# Fitting a helical minibinder to a PD-(D/E)XK nuclease domain

A phenylalanine offers its oily ring from a strand of the target, in a site otherwise dotted with charged side chains. That target is a PD-(D/E)XK nuclease domain-containing protein from the FCB group of bacteria, and a 69-residue minibinder lays its first helix across the site.

Target sequence: MRRQPNTVGGGSRTNENGLSFEGRTDLLESFNNHPDFEVKENKVFQDNRLVGEYYEKHNFYNHFLEINGVDWKNIISKKYLPDSIFVNLKNNTIYVIEKKFQQDSGSVDEKLQTCDFKKKIYQKLLDSLDYEVNYYYLLNDWFTKPQYKDVFDYIESVNCKKFIEFIPFEELGL

Starting binder: MSEKEIKKKNRKQRRVAMYNAYRNAQAINILLRDAKKESDEKKKEKLIKGAEVILENLKESLELVELLQ

Backbone model:
Amino acid sequence: MRRQPNTVGGGSRTNENGLSFEGRTDLLESFNNHPDFEVKENKVFQDNRLVGEYYEKHNFYNHFLEINGVDWKNIISKKYLPDSIFVNLKNNTIYVIEKKFQQDSGSVDEKLQTCDFKKKIYQKLLDSLDYEVNYYYLLNDWFTKPQYKDVFDYIESVNCKKFIEFIPFEELGL
Amino acid sequence: MSEKEIKKKNRKQRRVAMYNAYRNAQAINILLRDAKKESDEKKKEKLIKGAEVILENLKESLELVELLQ
């Protein structure tokens, strides 16, 4: 059943196999490489059943929120673009996935401190649609360094999650 | 739950049911389009059966839209 960790897109750097962090963490590619799933356009099928939909960035606004009659301009003060959205139709839950890649030293842990705010933004956008919202970080292996312990503790404290290199399909309710 | 809260919940559920009907129609269209192009009869049959399953979900969504009016 489970062959390999699935990955969700997200980086500009390539490894020796020609796969950037973005490529190896591409959620649609992860579904396409798994024998139990088929992807057609943004629809995810399992055993000929429609189990989910994929959106990203402006497509979440243009092809999900607006079609559902959500007037986001009256709800939030600016667009907050998600890297990836998986809509799970089995548990009526939306998984917001934010990818962070670090290769050099820098102050990227501040970007990991915004998850509670961002989750609440998406909850506000989805209030009229009766979806549960989960907020996940997908991070490369740079973030296994011990300096990130405090920010990881924070992420857990606000009921968000982080994953290193892959998100198991079970964590997307599949 | 107050009558006001029930009405708000029903409006929310009706909106979701309507979008579910819309997405199921999109999925049916995708599967039938692929079935039309498919030359392998076993694969074509699987695509058509998949569309039939989704059609039942579409019918359920439309029934819920009607119930919650």

All structures here are computed, as is each verdict on whether binding rises, falls or holds; nothing is measured. Each design modifies the current lead, which is initially the starting binder. Residues belong to the binder unless labelled as the target's.

## The second helix

Q: Neither K49 nor N57, on helix 2, keeps steady contact with the target. What does K49E/N57E do?

A: The design is predicted to bind better and becomes the current lead. Neither glutamate finds a lasting partner, but Y19 gains a hydrogen bond to target E53 and V53 meets target R49, while R23 loses its salt bridge to target E53. The added negative charge may suit the target's basic residues from a distance.

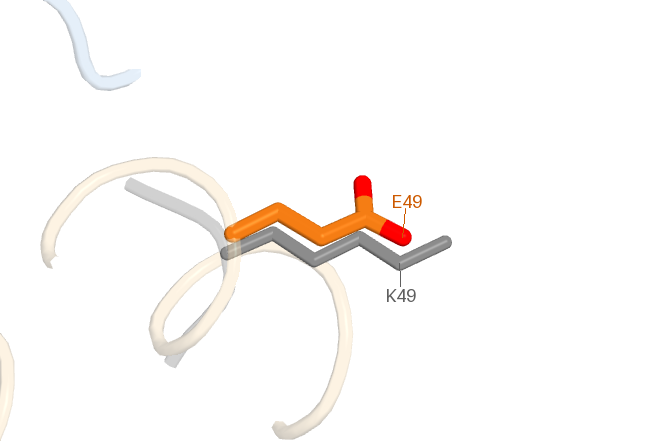
K49E, with no target residue near enough to draw; close-ups show old side chains in gray, new ones in orange and target residues in blue. Each close-up shows one of several predicted models, with close polar atoms joined by dashes; the text follows the consensus of the predictions, so the two can differ.

## Along the first helix

Q: K12 rests against target S128 and L129, and L31 against the phenylalanine, target F45. How does K12Y/L31V fare?

A: Predicted binding is far worse, and the binder cannot be placed reliably. Losing the lysine's charge or the leucine's reach could be responsible.

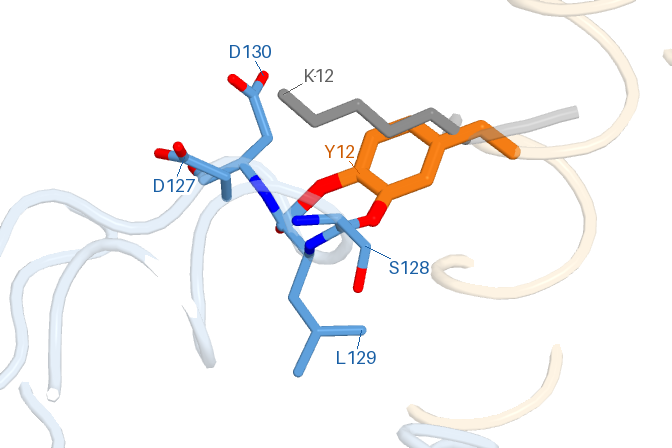
K12Y beside target D127, S128, L129 and D130.

Q: I30 lies against target K40 and E41, next to L31 on target F45. What happens with I30R/L31R?

A: The modelled interface deteriorates sharply, leaving no trustworthy arrangement to inspect. Arginines probably make poor substitutes for oily side chains so near target K40.

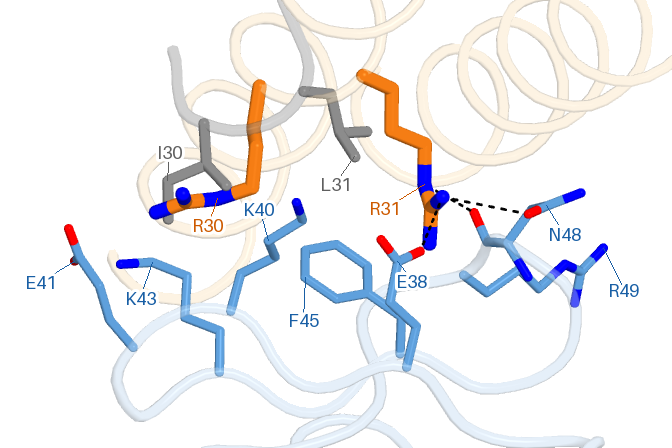
I30R/L31R among target residues including K40, E41, K43 and F45.

Q: R33 forms a salt bridge with target E41, and D34 with target K40. What about R33M/D34L?

A: This design is predicted to bind far worse, with no dependable position on the target. Neutral side chains cannot form those bridges, a likely cause, though the pair does not reveal which matters more.

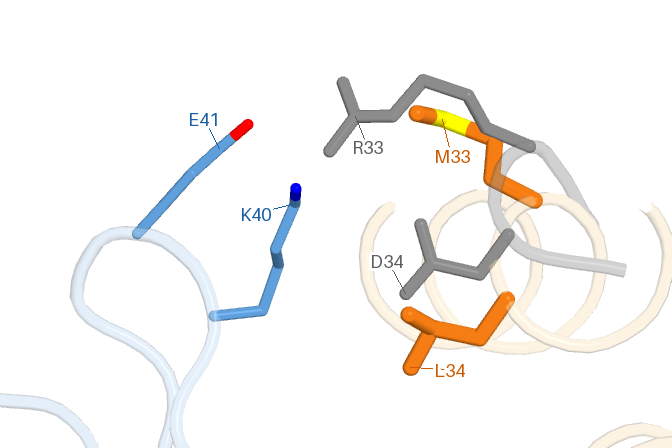
R33M/D34L with target K40 and E41.

## The central tyrosines and position 54

Q: Y19 hydrogen bonds to target E53 and Y55 and nestles against target F64, I67 and N68. On helix 2, I54 grazes target F45 and L50. What follows from Y19R/I54R?

A: Predicted binding falls steeply, and the binder's placement becomes uncertain. Removing the well-connected tyrosine is a plausible cause, but R54 may contribute.

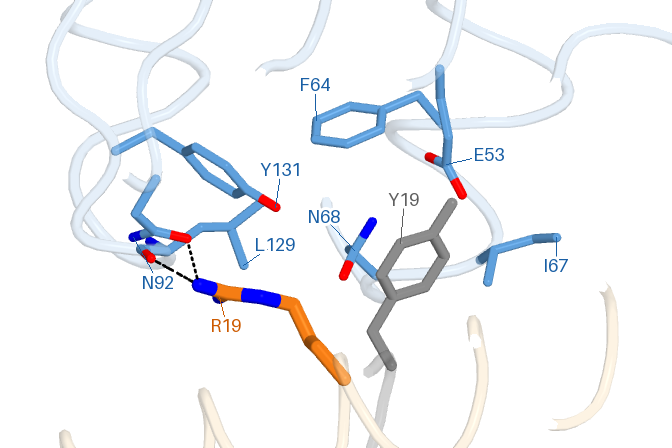
Y19R amid target residues including E53, F64, I67 and N68.

Q: I54V alone trims a carbon from the side chain skimming target F45 and L50. How does the interface respond?

A: The modelled interface deteriorates greatly. V54 has no steady target contact, although losing so light a touch hardly explains so large an effect.

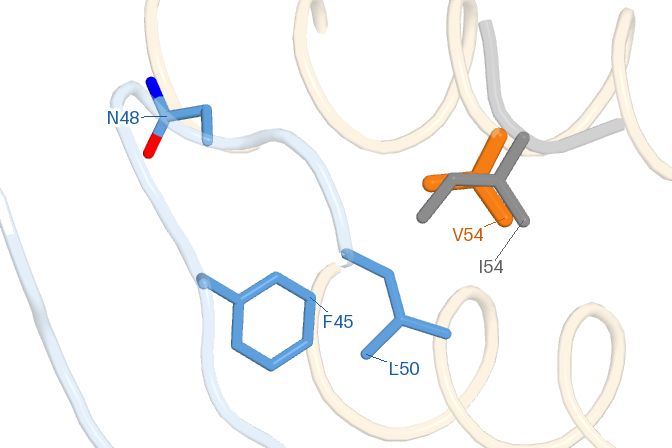
I54V near target F45, N48 and L50.

Q: Y22, on helix 1, leans on I67 in a target helix. What does Y22S do?

A: It is predicted to bind worse. Serine loses that contact, and Y19 loses both its hydrogen bond to target E53 and its contact with target F64, although R23 regains its salt bridge. The ring at 22 may both cover target I67 and help seat Y19.

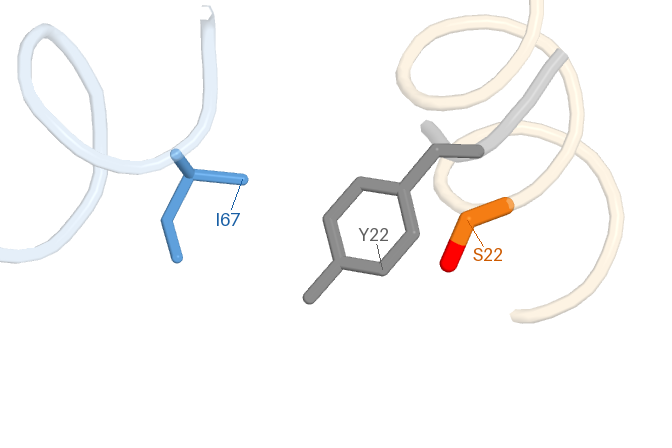
Y22S next to target I67.

Q: I54T puts a small polar side chain where isoleucine brushes target F45 and L50. What is the result?

A: The design is predicted to bind far better and becomes the current lead. T54 lightly touches target N48. Farther off, K9 and K12 gain salt bridges to target D130 and D127, respectively, while R23 leaves target L50 and L89. Since the similarly sized valine fares badly, the hydroxyl may matter, perhaps by shifting how the binder sits. Local contacts alone do not explain the gain.

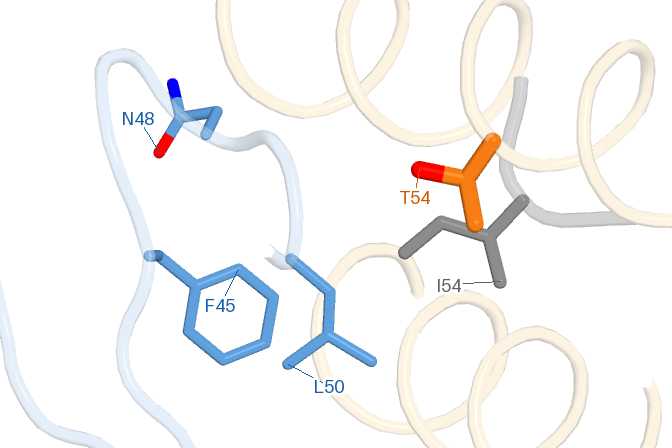
I54T with target F45, N48 and L50.

## The middle of the first helix

Q: V16 fits against target N92, L129, D130 and Y131, while N20 hydrogen bonds to target N92. How does V16R/N20A compare?

A: The modelled interface deteriorates. R16 gains a salt bridge to target D130 and a hydrogen bond to its backbone, but leaves target L129. A20 makes no steady contact, and Q13 loses its hold on target D130. The arginine may simply displace useful interactions, though the alanine could share the blame.

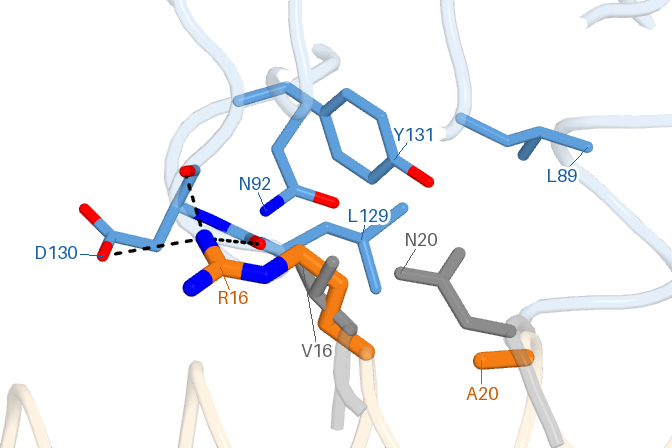
V16R/N20A facing target L89, N92, L129, D130 and Y131.

Q: Y19 bonds to target E53 and Y55 and now touches target L89 as well as F64, I67 and N68. What comes of Y19E?

A: Binding is predicted to be far worse. E19 contacts only target N68, with a hydrogen bond, and K9 loses its salt bridge. Glutamate probably cannot replace the ring's broad surface, and its charge may sit poorly near target E53.

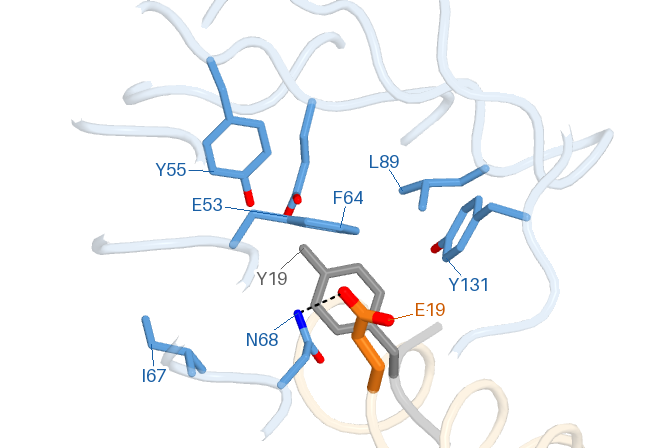
Y19E among target residues including E53, Y55, F64 and N68.

Q: N20 hydrogen bonds to target N92. R23 forms a salt bridge with target E53 and a hydrogen bond with target Y55, close to the positive target K43. What does N20T/R23V bring?

A: The modelled interface improves, making this the current lead. V23 tucks against target K43, L50, E53 and L89, T20 just reaches target L89 and N92, and I30 gains target F45. Nonpolar contact and relief from charge repulsion may outweigh the lost polar bonds, but neither change is tested alone.

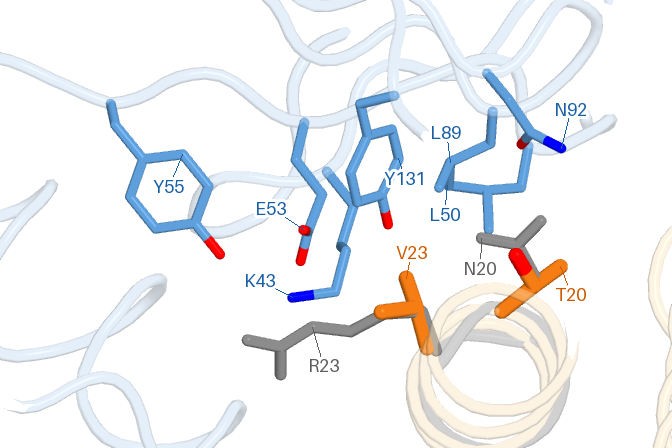
N20T/R23V with target residues including K43, L50, E53, L89 and N92.

## The flanks of the site

Q: V16 sits against target N92, L129, D130 and Y131, while L47 on helix 2 skims target K40 and N48. What happens with V16W/L47Y?

A: The design is predicted to bind far worse. W16 hydrogen bonds to target N92 but loses target L129 and D130, and Y47 rests on target N48. K12 and Q13 also lose hydrogen bonds to target D130, suggesting that the bulky tryptophan may push the helix off this loop.

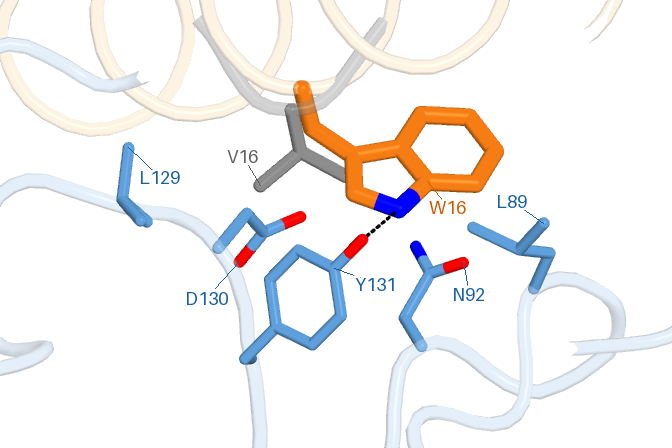
V16W beside target L89, N92, L129, D130 and Y131.

Q: L31 touches target F45 and N48, and D34 pairs with target K40. How does L31F/D34E fare?

A: Predicted binding is about the same, so the current lead stays. F31 keeps the same neighbours and E34 keeps the salt bridge. These positions seem to accept larger side chains that preserve their chemistry.

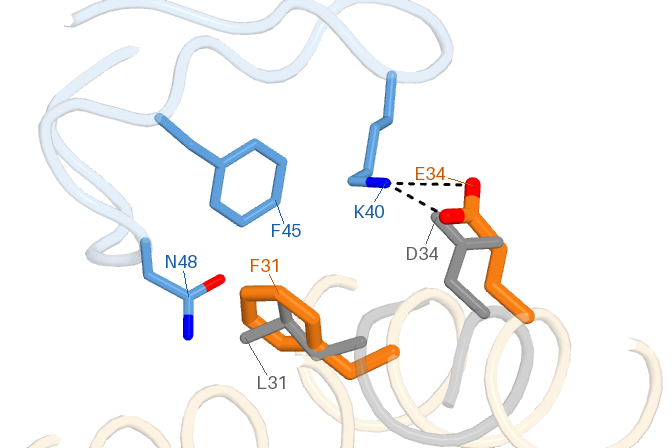
L31F/D34E with target K40, F45 and N48.

Q: Q13 on helix 1 hydrogen bonds to target D130, and V53 on helix 2 contacts target R49. What about Q13R/V53M?

A: The modelled interface holds roughly level, and the changes are not kept. R13 touches target D130 without the hydrogen bond, while M53 stays on target R49, which gains a salt bridge from E57. The loss and gain may cancel.

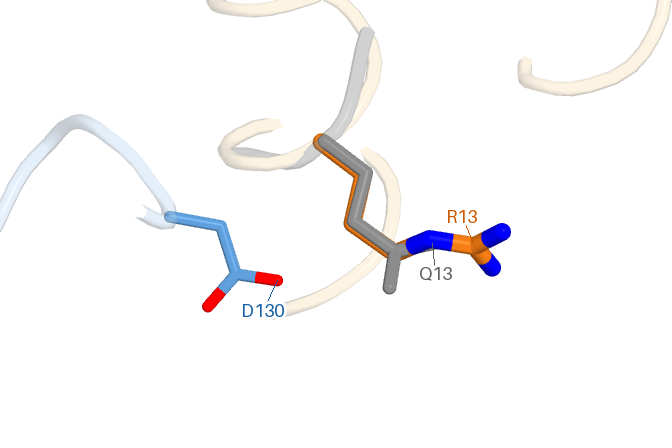
Q13R next to target D130.

## Facing the target's helix and strands

Q: Y19 links target E53 and Y55 with the target helix bearing F64, I67 and N68, and Y22 also touches target I67. What does Y19I/Y22F do?

A: It is predicted to bind worse. F22 retains its contact, but I19 reaches only target N68 and L129, without hydrogen bonds. That makes position 19 the likelier cause.

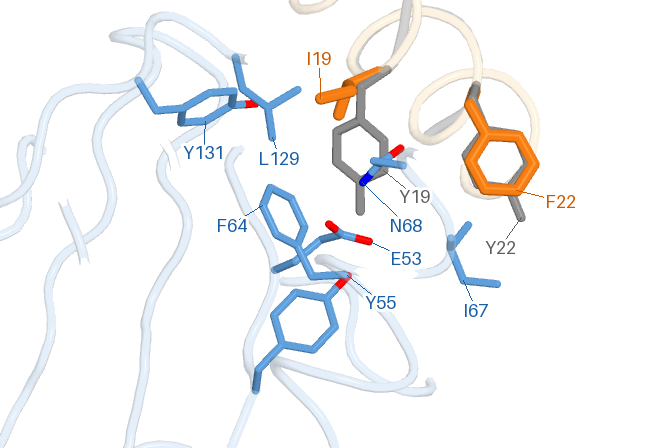
Y19I/Y22F among target residues including E53, Y55, I67 and N68.

Q: A27 sits against target F45 and L50, while E63 on helix 2 has no lasting target contact. What follows from A27V/E63K?

A: The modelled interface deteriorates. V27 adds target K43, but V23 loses target L50, I30 loses target F45 and L31 loses target N48. Valine may crowd its neighbours. K63 finds no partner, though its reversed charge could also count.

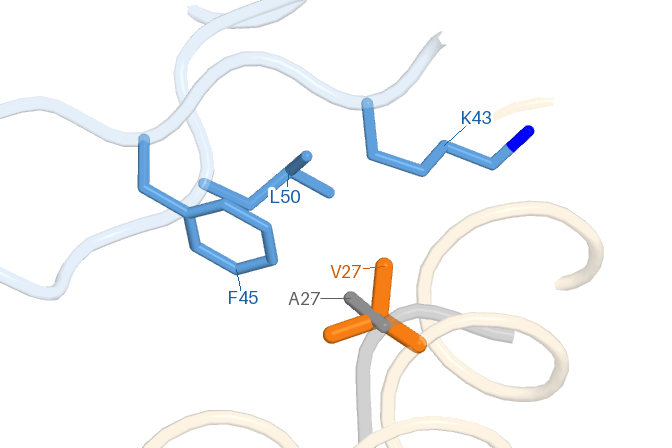
A27V against target K43, F45 and L50.

Q: Q13 bonds to target D130, and V23 nestles among target K43, L50, E53 and L89. How does Q13Y/V23H compare?

A: Predicted binding is far worse. H23 hydrogen bonds to target K43 and E53 but gives up both target leucines. Y13 only grazes target D130, and K9 loses its bridge to that residue. The new polar bonds apparently cannot offset losses in both regions.

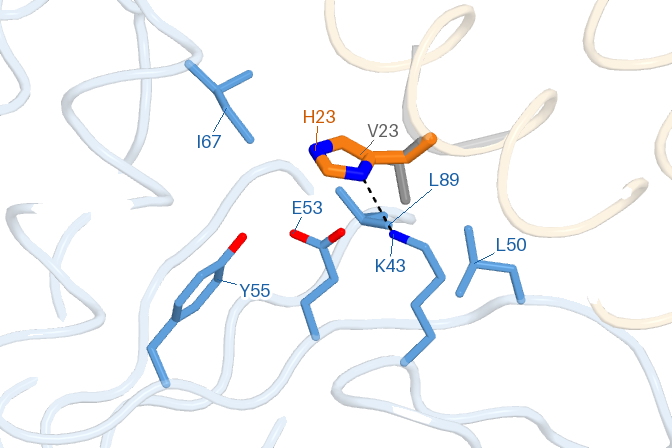
V23H with target residues including K43, L50, E53 and L89.

## What the target wants

The best design in the series carries N20T/R23V/K49E/I54T/N57E and is predicted to bind far better than the starting binder.

Final binder: MSEKEIKKKNRKQRRVAMYTAYVNAQAINILLRDAKKESDEKKKEKLIEGAEVTLEELKESLELVELLQ

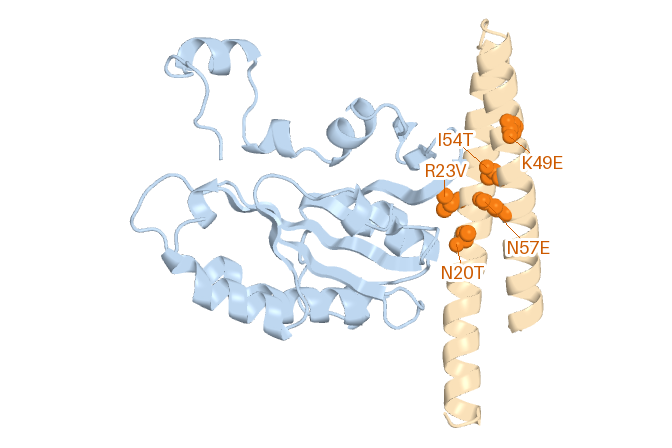
The whole final complex, with the target in pale blue, the binder in pale orange and side chains that differ from the start as orange spheres.

The predictions favor an interface carried by helix 1. At its centre, Y19 supplies a ring for the target's helix and hydrogen bonds to target E53 and Y55, supported by an aromatic residue at 22. Compact nonpolar side chains suit 16, 23 and 27, and larger hydrophobic ones at 30 and 31 cover target F45.

At the flanks, the models favor complementary charges: K9 and K12 for target D130 and D127, R33 for target E41, and an acid at 34 for target K40. On helix 2, they prefer threonine at 54 to isoleucine or valine, and favor glutamates at 49 and 57, tested only together.

The predictions argue against removing the ring at 19 or 22. On the less certain evidence of paired changes, they also discourage bulk at 16, 23 or 27, arginines at 30 and 31, and neutral replacements for the charges at 12, 33 and 34.